# Side-chain changes in a minibinder against a Bacillaceae group-specific protein

The target, a group-specific protein from Bacillaceae: MKYYIASSFQNKENVQAVSQYLFSKGHVNTYDWTLNERANTVDQLERIGTLEKQAVADCDLFILYLPGGKGSHVELGLALAYGKKVLIYREKAFSPEEASSFYYVEGVNHVFGDLEKLFKLF

The starting minibinder, 67 residues long: MTREEAERILKELKELVKKDPDKAFEILAEAAKEAKDEESKKNVKWVLEELKDYNEDINIMYDLYFN

This is the structural model for those sequences.
Amino acid sequence: MKYYIASSFQNKENVQAVSQYLFSKGHVNTYDWTLNERANTVDQLERIGTLEKQAVADCDLFILYLPGGKGSHVELGLALAYGKKVLIYREKAFSPEEASSFYYVEGVNHVFGDLEKLFKLF
Amino acid sequence: MTREEAERILKELKELVKKDPDKAFEILAEAAKEAKDEESKKNVKWVLEELKDYNEDINIMYDLYFN
């Protein structure tokens, strides 16, 4: 299965652990942004944004690893618009004020708990 | 997996999912991994479809691989 994981840069190591597990199960990451250096020019932003947009378009499964950032929520919107399967993962509870209404649209699945809860599905 | 095998498995798993849902999920996950041909995939899909409302993990697996 081709997958893309959207999150925040603060979750870099956790996202890498998920990617390593999914690779061991024969899945393919469409773009590993955790390998990027910080972008600080318009040209770098254009390249990265183009790759990320294409990676979301190419995936079979979009995974939102919460808490995310602004970029990951833009990508959630792309995944929903492309009609992708969406899986939202969170380890810790959050209040409704921290949630988006787009987490709860039809076709979005949720996994809550430790990473074993996510990994058992693959 | 033939349709007859799928019907037998479904009958057994309808009872098991009530008593030990984690075990029922494990059996279904293994059957899904072993389904290589289109008949087997169709029959596994049908079993998952019948059981998805009994267990959240079964529902997610159905959505990920068969919906």

The site on the target has a hydrophobic middle, formed by Leu61 and Leu87 on strands and Leu121 and Phe122 at the C-terminus. Around it lie Met1, His27, Asn109 and the lysines Lys25, Lys85, Lys117 and Lys120. The binder meets this surface with helices 2 and 4.

All structures and outcomes here are computed predictions, and none was measured in a lab. Each round is built on and compared with the working design, meaning the best variant so far.

## Round 1: F25I/D63N

Binder Phe25, on helix 2, rests against target Lys120 and Leu121. Asp63, on helix 4, hydrogen-bonds to target Asn109 and, through its backbone, to Lys85. Changing both gives a predicted gain, and the pair is kept.

Ile25 retains only Lys120, and Asn63 only Asn109. Elsewhere, binder Asp22 forms a salt bridge with target Lys120, and binder Lys33 reaches target Lys25, although Ile60 and Tyr65 on helix 4 give up some contacts. A smaller residue at 25 may let helix 2 settle better, but the two effects cannot be separated.

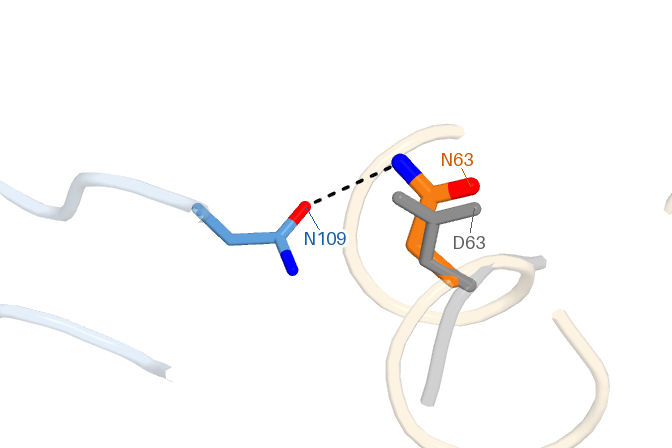
D63N beside target Asn109, with the old side chain in gray, the new one in orange and the target in blue. Throughout, dashed lines are the polar contacts of just the one model drawn; the discussion ignores those that don't recur across predictions.

## Round 2: D22W/I25D

Both helix 2 residues engage target Lys120, Asp22 by a salt bridge and Ile25 by packing. The result is a predicted loss, so neither change stays.

Trp22 lies against target Glu116, Lys117 and Lys120, while Asp25 takes over the salt bridge. Moving the charge to a more enclosed position probably carries a desolvation cost that the new packing does not repay.

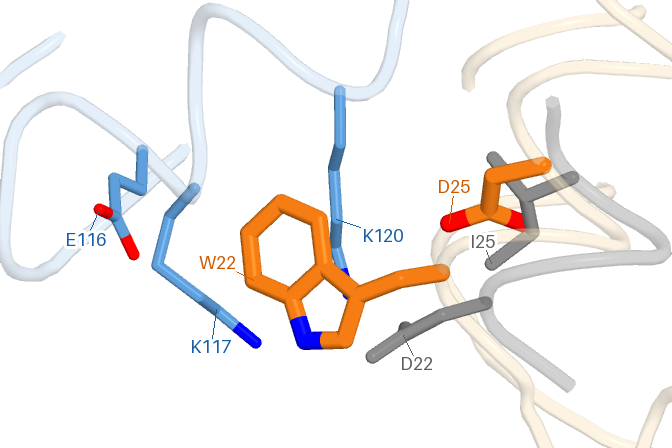
D22W/I25D with target Glu116, Lys117 and Lys120.

## Round 3: I60F

Ile60, on helix 4, only grazes target Asn109, His110, Val111 and Leu121. Phenylalanine here brings a large predicted loss and is dropped.

The binder can no longer be placed reliably on the target. Light contact need not mean spare room, and a rigid ring may be too big for this gap.

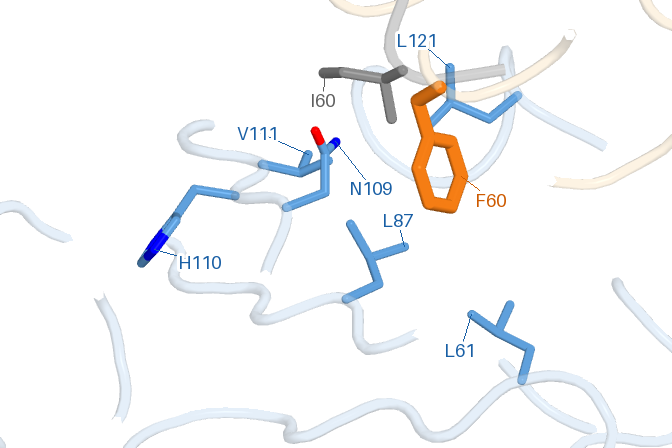
I60F among target Leu61, Leu87, Asn109, His110, Val111 and Leu121.

## Round 4: N67A

Asn67, in the binder's terminal loop, makes glancing contact with target Lys85. The prediction is essentially unchanged with alanine, and the working design keeps Asn67.

Ala67 is just as loosely engaged. Despite some contact shifts along helix 4, the amide side chain seems to contribute little.

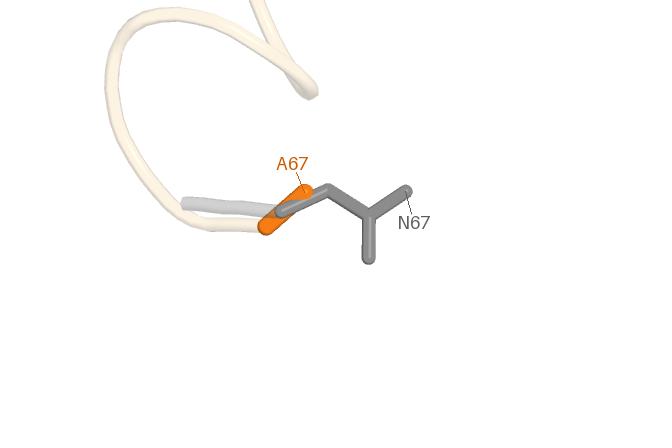
N67A, with no target residue near enough to be shown.

## Round 5: L64I

Leu64, on helix 4, touches target Leu87 and Asn109, and its backbone hydrogen-bonds to Lys85. Its isomer yields a predicted gain and joins the working design.

Ile64 contacts target Leu61 and Phe122 instead, and binder Tyr65 recovers a hydrogen bond to the backbone of target Leu121. Since size and hydrophobicity hardly differ, shape is the likely cause: branching at the beta carbon appears to fit the hydrophobic middle better.

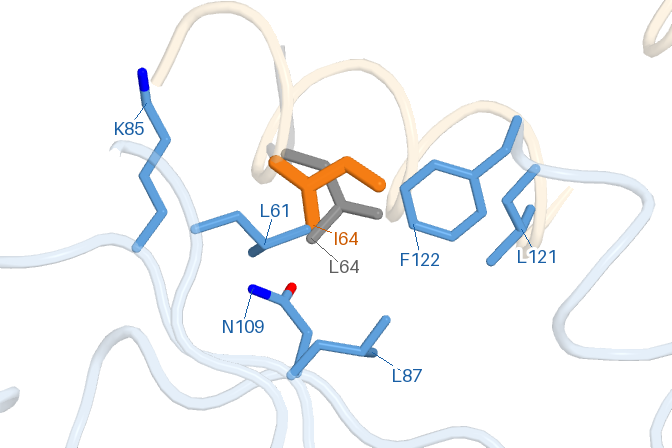
L64I with target Leu61, Lys85, Leu87, Asn109, Leu121 and Phe122.

## Round 6: K33D/I64N

Lys33, on helix 2, leans on target Lys25, while Ile64 sits against target Leu61 and Phe122. A large predicted loss follows, and the pair is discarded.

No dependable bound arrangement emerges. Asn64 is the likelier culprit, because an amide among hydrocarbons gives up water without finding new partners, but Asp33 may share the blame.

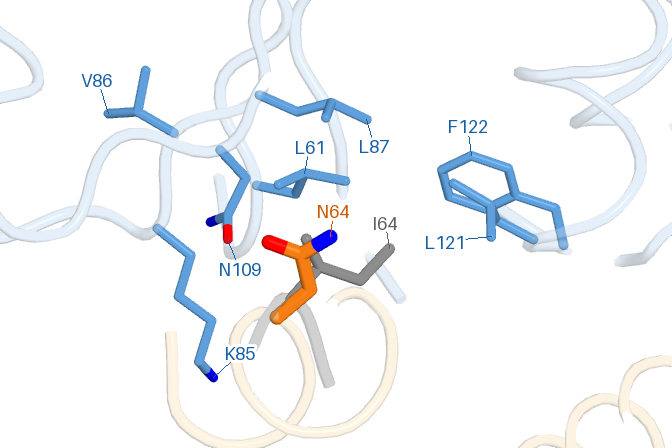
I64N overlaid on the earlier design's pose, near target Leu61, Leu87, Leu121 and Phe122.

## Round 7: Y65A

Tyr65, on helix 4, lays its ring against target Met1 and His27 and hydrogen-bonds to the Leu121 backbone. Trimming it to alanine is a predicted loss, so tyrosine stays.

Ala65 has only a backbone hydrogen bond to target Lys85. On helix 2, Ala29 loses target Phe122 and Lys33 loses target Lys25, which suggests that the tyrosine helps seat both helices.

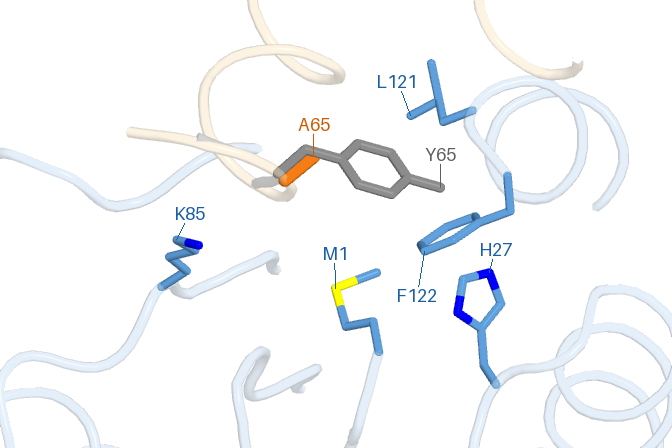
Y65A with target Met1, His27, Lys85, Leu121 and Phe122.

## Round 8: N67L

The binder's terminal Asn67, which just brushes target Lys85, becomes leucine. This comes out as a predicted loss and is not kept.

Leu67 also only brushes that lysine, and the rest of the interface is unaltered. The contacts do not explain the result.

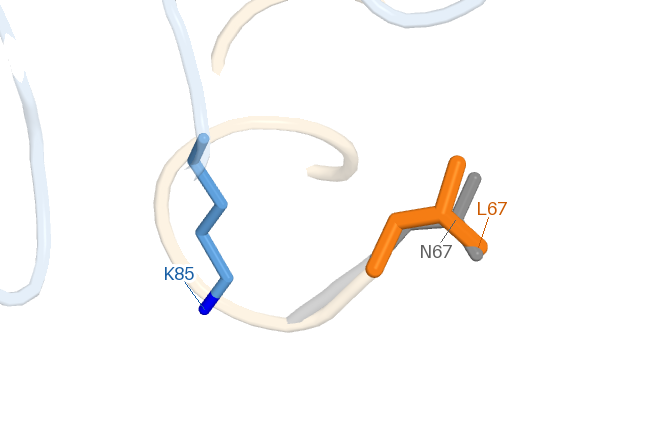
N67L near target Lys85.

## Round 9: I60V/I64M

On helix 4, Ile60 skims target Leu87, Asn109, His110, Val111 and Leu121. One turn along, Ile64 presses on target Leu61 and Phe122. Together the changes cause a large predicted loss, and both isoleucines remain.

Val60 touches target Leu121, while Met64 contacts Leu121 and Phe122 but leaves Leu61. Both replacements are hydrophobic, so that property alone is insufficient. The lost Leu61 contact and methionine's flexibility may matter, as may valine's smaller volume.

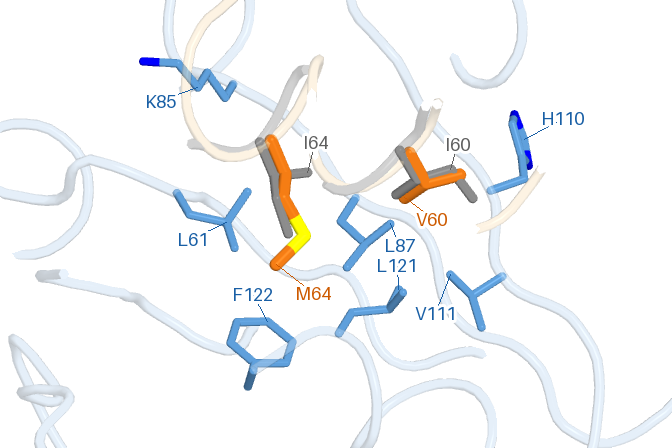
I60V/I64M with target Leu61, Leu87, Val111, Leu121 and Phe122.

## Round 10: Y65K

Lysine replaces binder Tyr65, the partner of target Met1, His27 and the Leu121 backbone. The predicted loss is large, and the change is rejected.

Lys65 makes only faint contact with target Lys85. Binder Asp22 and Ile25 let go of target Lys120, and Ala29 separates from target Phe122. Lysine probably fares worse than alanine because it both removes the ring and brings positive charge to a lysine-rich surface.

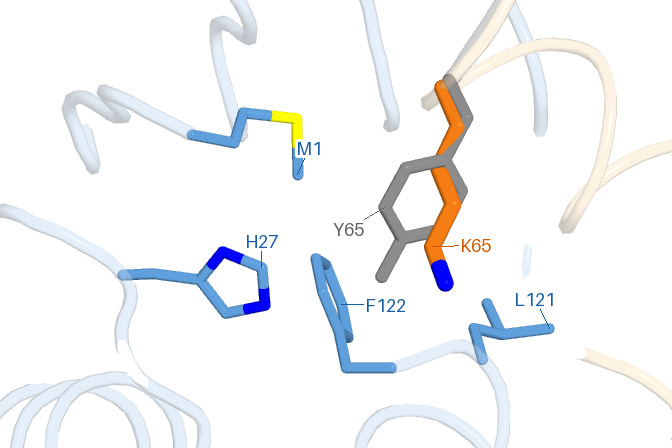
Y65K with target Met1, His27, Leu121 and Phe122.

## Round 11: N63S/Y65R

Binder Asn63 hydrogen-bonds to target Asn109, and Tyr65 spans target Met1, His27 and the Leu121 backbone. Replacing the two produces a large predicted loss, leaving the working design as it is.

Ser63 loses the bond to Asn109. Arg65 hydrogen-bonds with target Lys85 and the Leu121 backbone, but the ring's packing is gone, and helix 2 sheds the same contacts as with Lys65. This again suggests that a cation is a poor substitute for the ring, though serine may add to the cost.

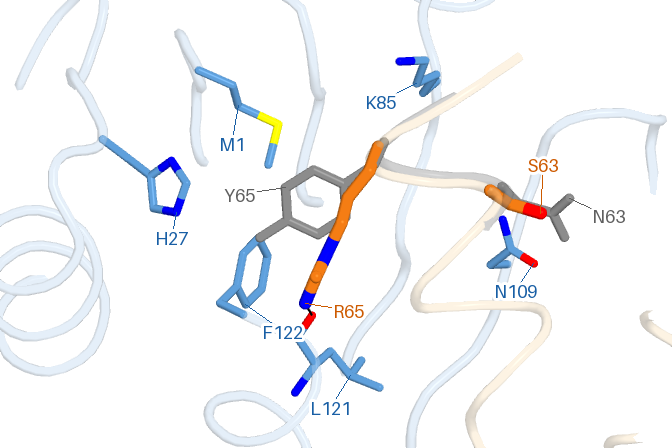
N63S/Y65R with target Met1, His27, Lys85, Asn109 and Leu121.

## Round 12: A29G

Ala29, on helix 2, puts its methyl group against target Phe122. Removing that group leads to a predicted loss, so alanine is retained.

Gly29 has no consistent partner, and binder Tyr65 loses its bond to target Leu121. Binder Glu30 gains a salt bridge with target Lys25, but binder Lys33 also sits close to that positive charge. Lost packing and glycine's weak helix preference are both plausible causes.

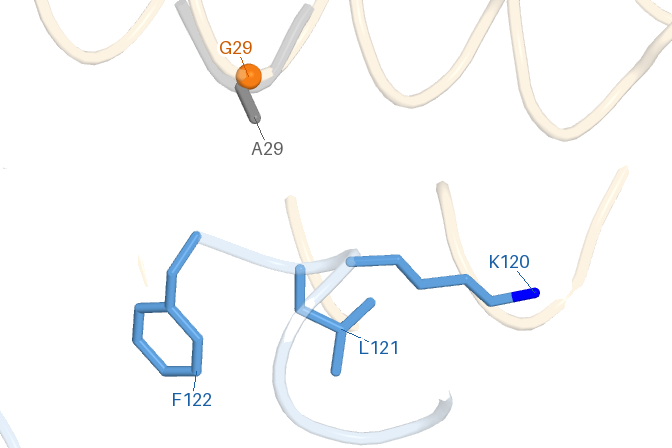
A29G facing target Lys120, Leu121 and Phe122.

## Round 13: A29W/I64Q

Binder Ala29 and Ile64 meet target Phe122 from different helices, and Ile64 also touches target Leu61. The variant shows a large predicted loss and is set aside.

Its position on the target is too uncertain for contacts to be read. Tryptophan may crowd a space suited to a methyl group, and glutamine would put a polar group on the hydrophobic patch. Either could be enough.

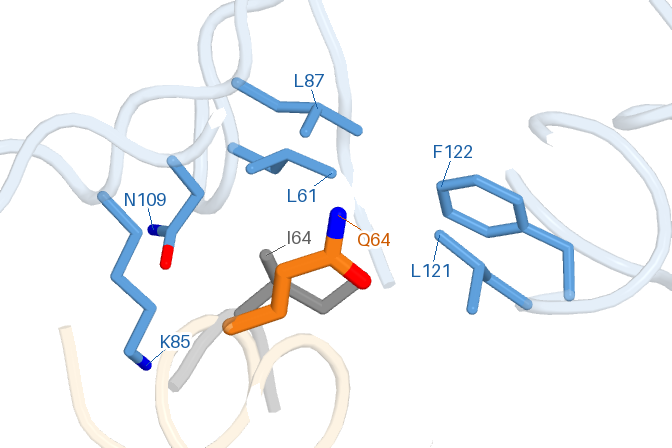
I64Q overlaid on the earlier design's pose, near target Leu61, Leu87, Leu121 and Phe122.

## Round 14: I25L/D57M

Binder Ile25 contacts target Lys120. Asp57, on helix 4, forms a salt bridge with that lysine and lies against it and target Leu121. The pair delivers a predicted gain and is carried forward.

Leu25 still touches Lys120, while Met57 exchanges the salt bridge for packing along target Lys117 and Leu121. Binder Ile60 and Ile64 now also close onto Leu121, and Asp22 remains paired with Lys120. Better burial of target Leu121 probably outweighs the lost charge pair, though neither change is tested alone.

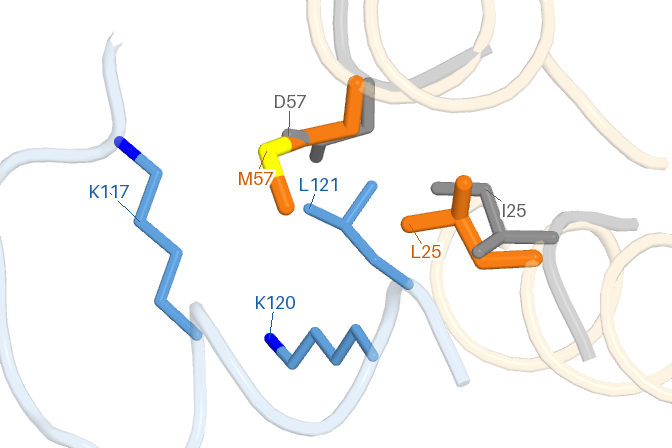
I25L/D57M with target Lys117, Lys120 and Leu121.

## Round 15: K33L

Binder Lys33 now lies along target Lys25 and His27 and hydrogen-bonds to the Lys25 backbone. Leucine is predicted to be about neutral, and the working design keeps lysine.

Leu33 holds only the packing against target Lys25. The other interactions seem to add little, perhaps because water competes for hydrogen bonds at the rim.

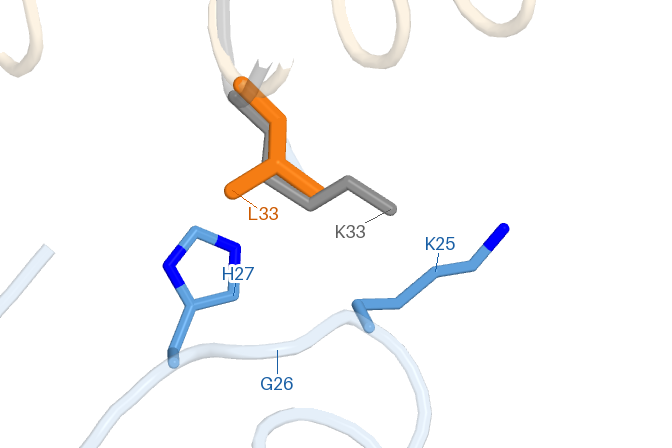
K33L beside target Lys25, Gly26 and His27.

## Round 16: L16I/Y65W

Leu16, on helix 1, has no lasting contact with the target, whereas Tyr65 engages target Met1, His27 and the Leu121 backbone. The outcome is a predicted loss, and both changes are dropped.

Ile16 stays out of the interface. Trp65 keeps tyrosine's partners and adds a backbone hydrogen bond to target Lys85, so the contacts offer no clear explanation. The larger ring may fit less well, or Ile16 may disturb the binder's own fold.

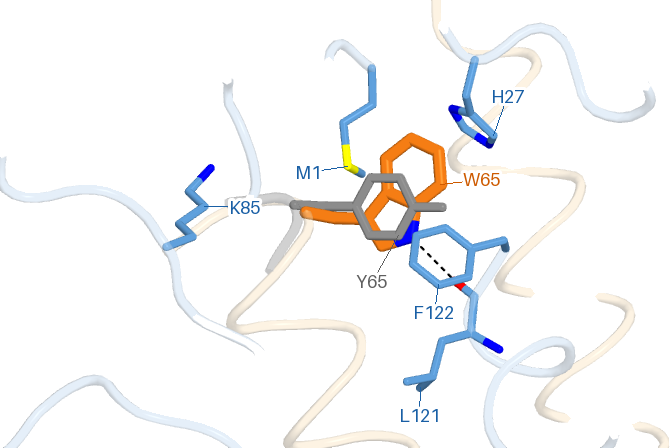
Y65W with target Met1, His27, Lys85, Leu121 and Phe122.

## Round 17: N63T/I64Y

On helix 4, Asn63 hydrogen-bonds to target Asn109, and Ile64 nestles among target Leu61, Leu121 and Phe122. Changing these neighbors results in a large predicted loss, and neither change is kept.

The prediction gives no trustworthy placement. Tyrosine is probably too bulky for the space isoleucine fills, and threonine, with its shorter reach, may miss Asn109.

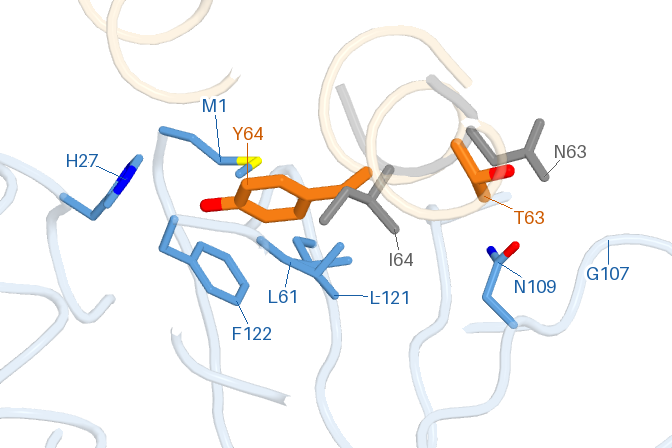
N63T/I64Y overlaid on the earlier design's pose, near target Leu61, Asn109, Leu121 and Phe122.

## Round 18: D22W/M57Y

Binder Asp22 touches target Lys120 and forms a salt bridge with it, while Met57 covers target Lys117 and Leu121. With two aromatics in their place there is a large predicted loss, so the working design stands.

Trp22 contacts target Lys117 and Lys120, and Tyr57 contacts Val111, Lys117 and Leu121. However, the salt bridge disappears and binder Ile64 loses Leu121. Leaving Lys120 unpaired may be costly, and the rings may push the helices out of place.

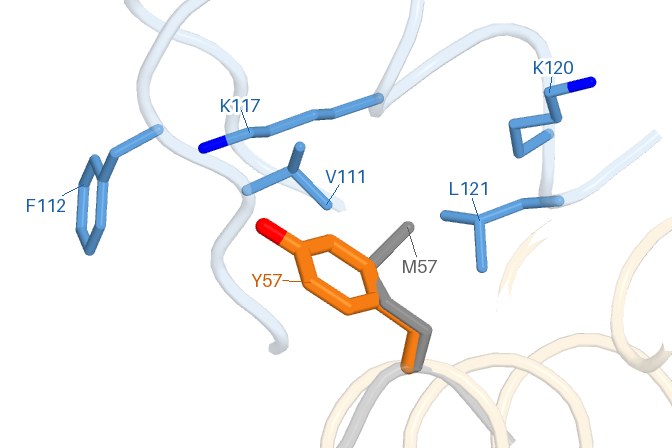
M57Y with target Val111, Phe112, Lys117, Lys120 and Leu121.

## The best variant and what the target wants

The top-ranked variant is the one from round 14. It carries F25L/D57M/D63N/L64I relative to the start, a large predicted gain overall, and its interface is modelled with confidence.

Its sequence: MTREEAERILKELKELVKKDPDKALEILAEAAKEAKDEESKKNVKWVLEELKDYNEMINIMYNIYFN

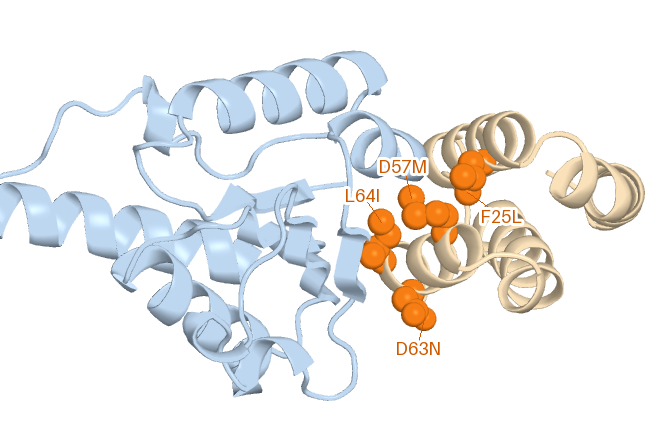
The whole final complex, with the target in pale blue, the binder in pale orange and the side chains that differ from the start as orange spheres.

The predictions favor closely fitting aliphatic side chains from helix 4 over target Leu61, Leu121 and Phe122: isoleucine at binder positions 60 and 64, with methionine at 57. Shape matters here, since isoleucine outranks even leucine at 64. Next to them, tyrosine at 65 supplies a ring for target Met1 and His27 and a hydrogen bond to the Leu121 backbone, while asparagine at 63 pairs with target Asn109.

On helix 2, they favor alanine at 29 against target Phe122, with an aliphatic residue at 25 and aspartate at 22 for target Lys120. The preferences at 22, 25, 57 and 63 rest on paired changes and are less certain. Binder position 33 tolerates leucine, and 67 tolerates alanine but not leucine.

They disfavor phenylalanine at 60, glycine at 29, and alanine or, especially, a positive charge at 65. Paired changes also argue against tryptophan at 22 or 29 and against polar or oversized side chains at 64.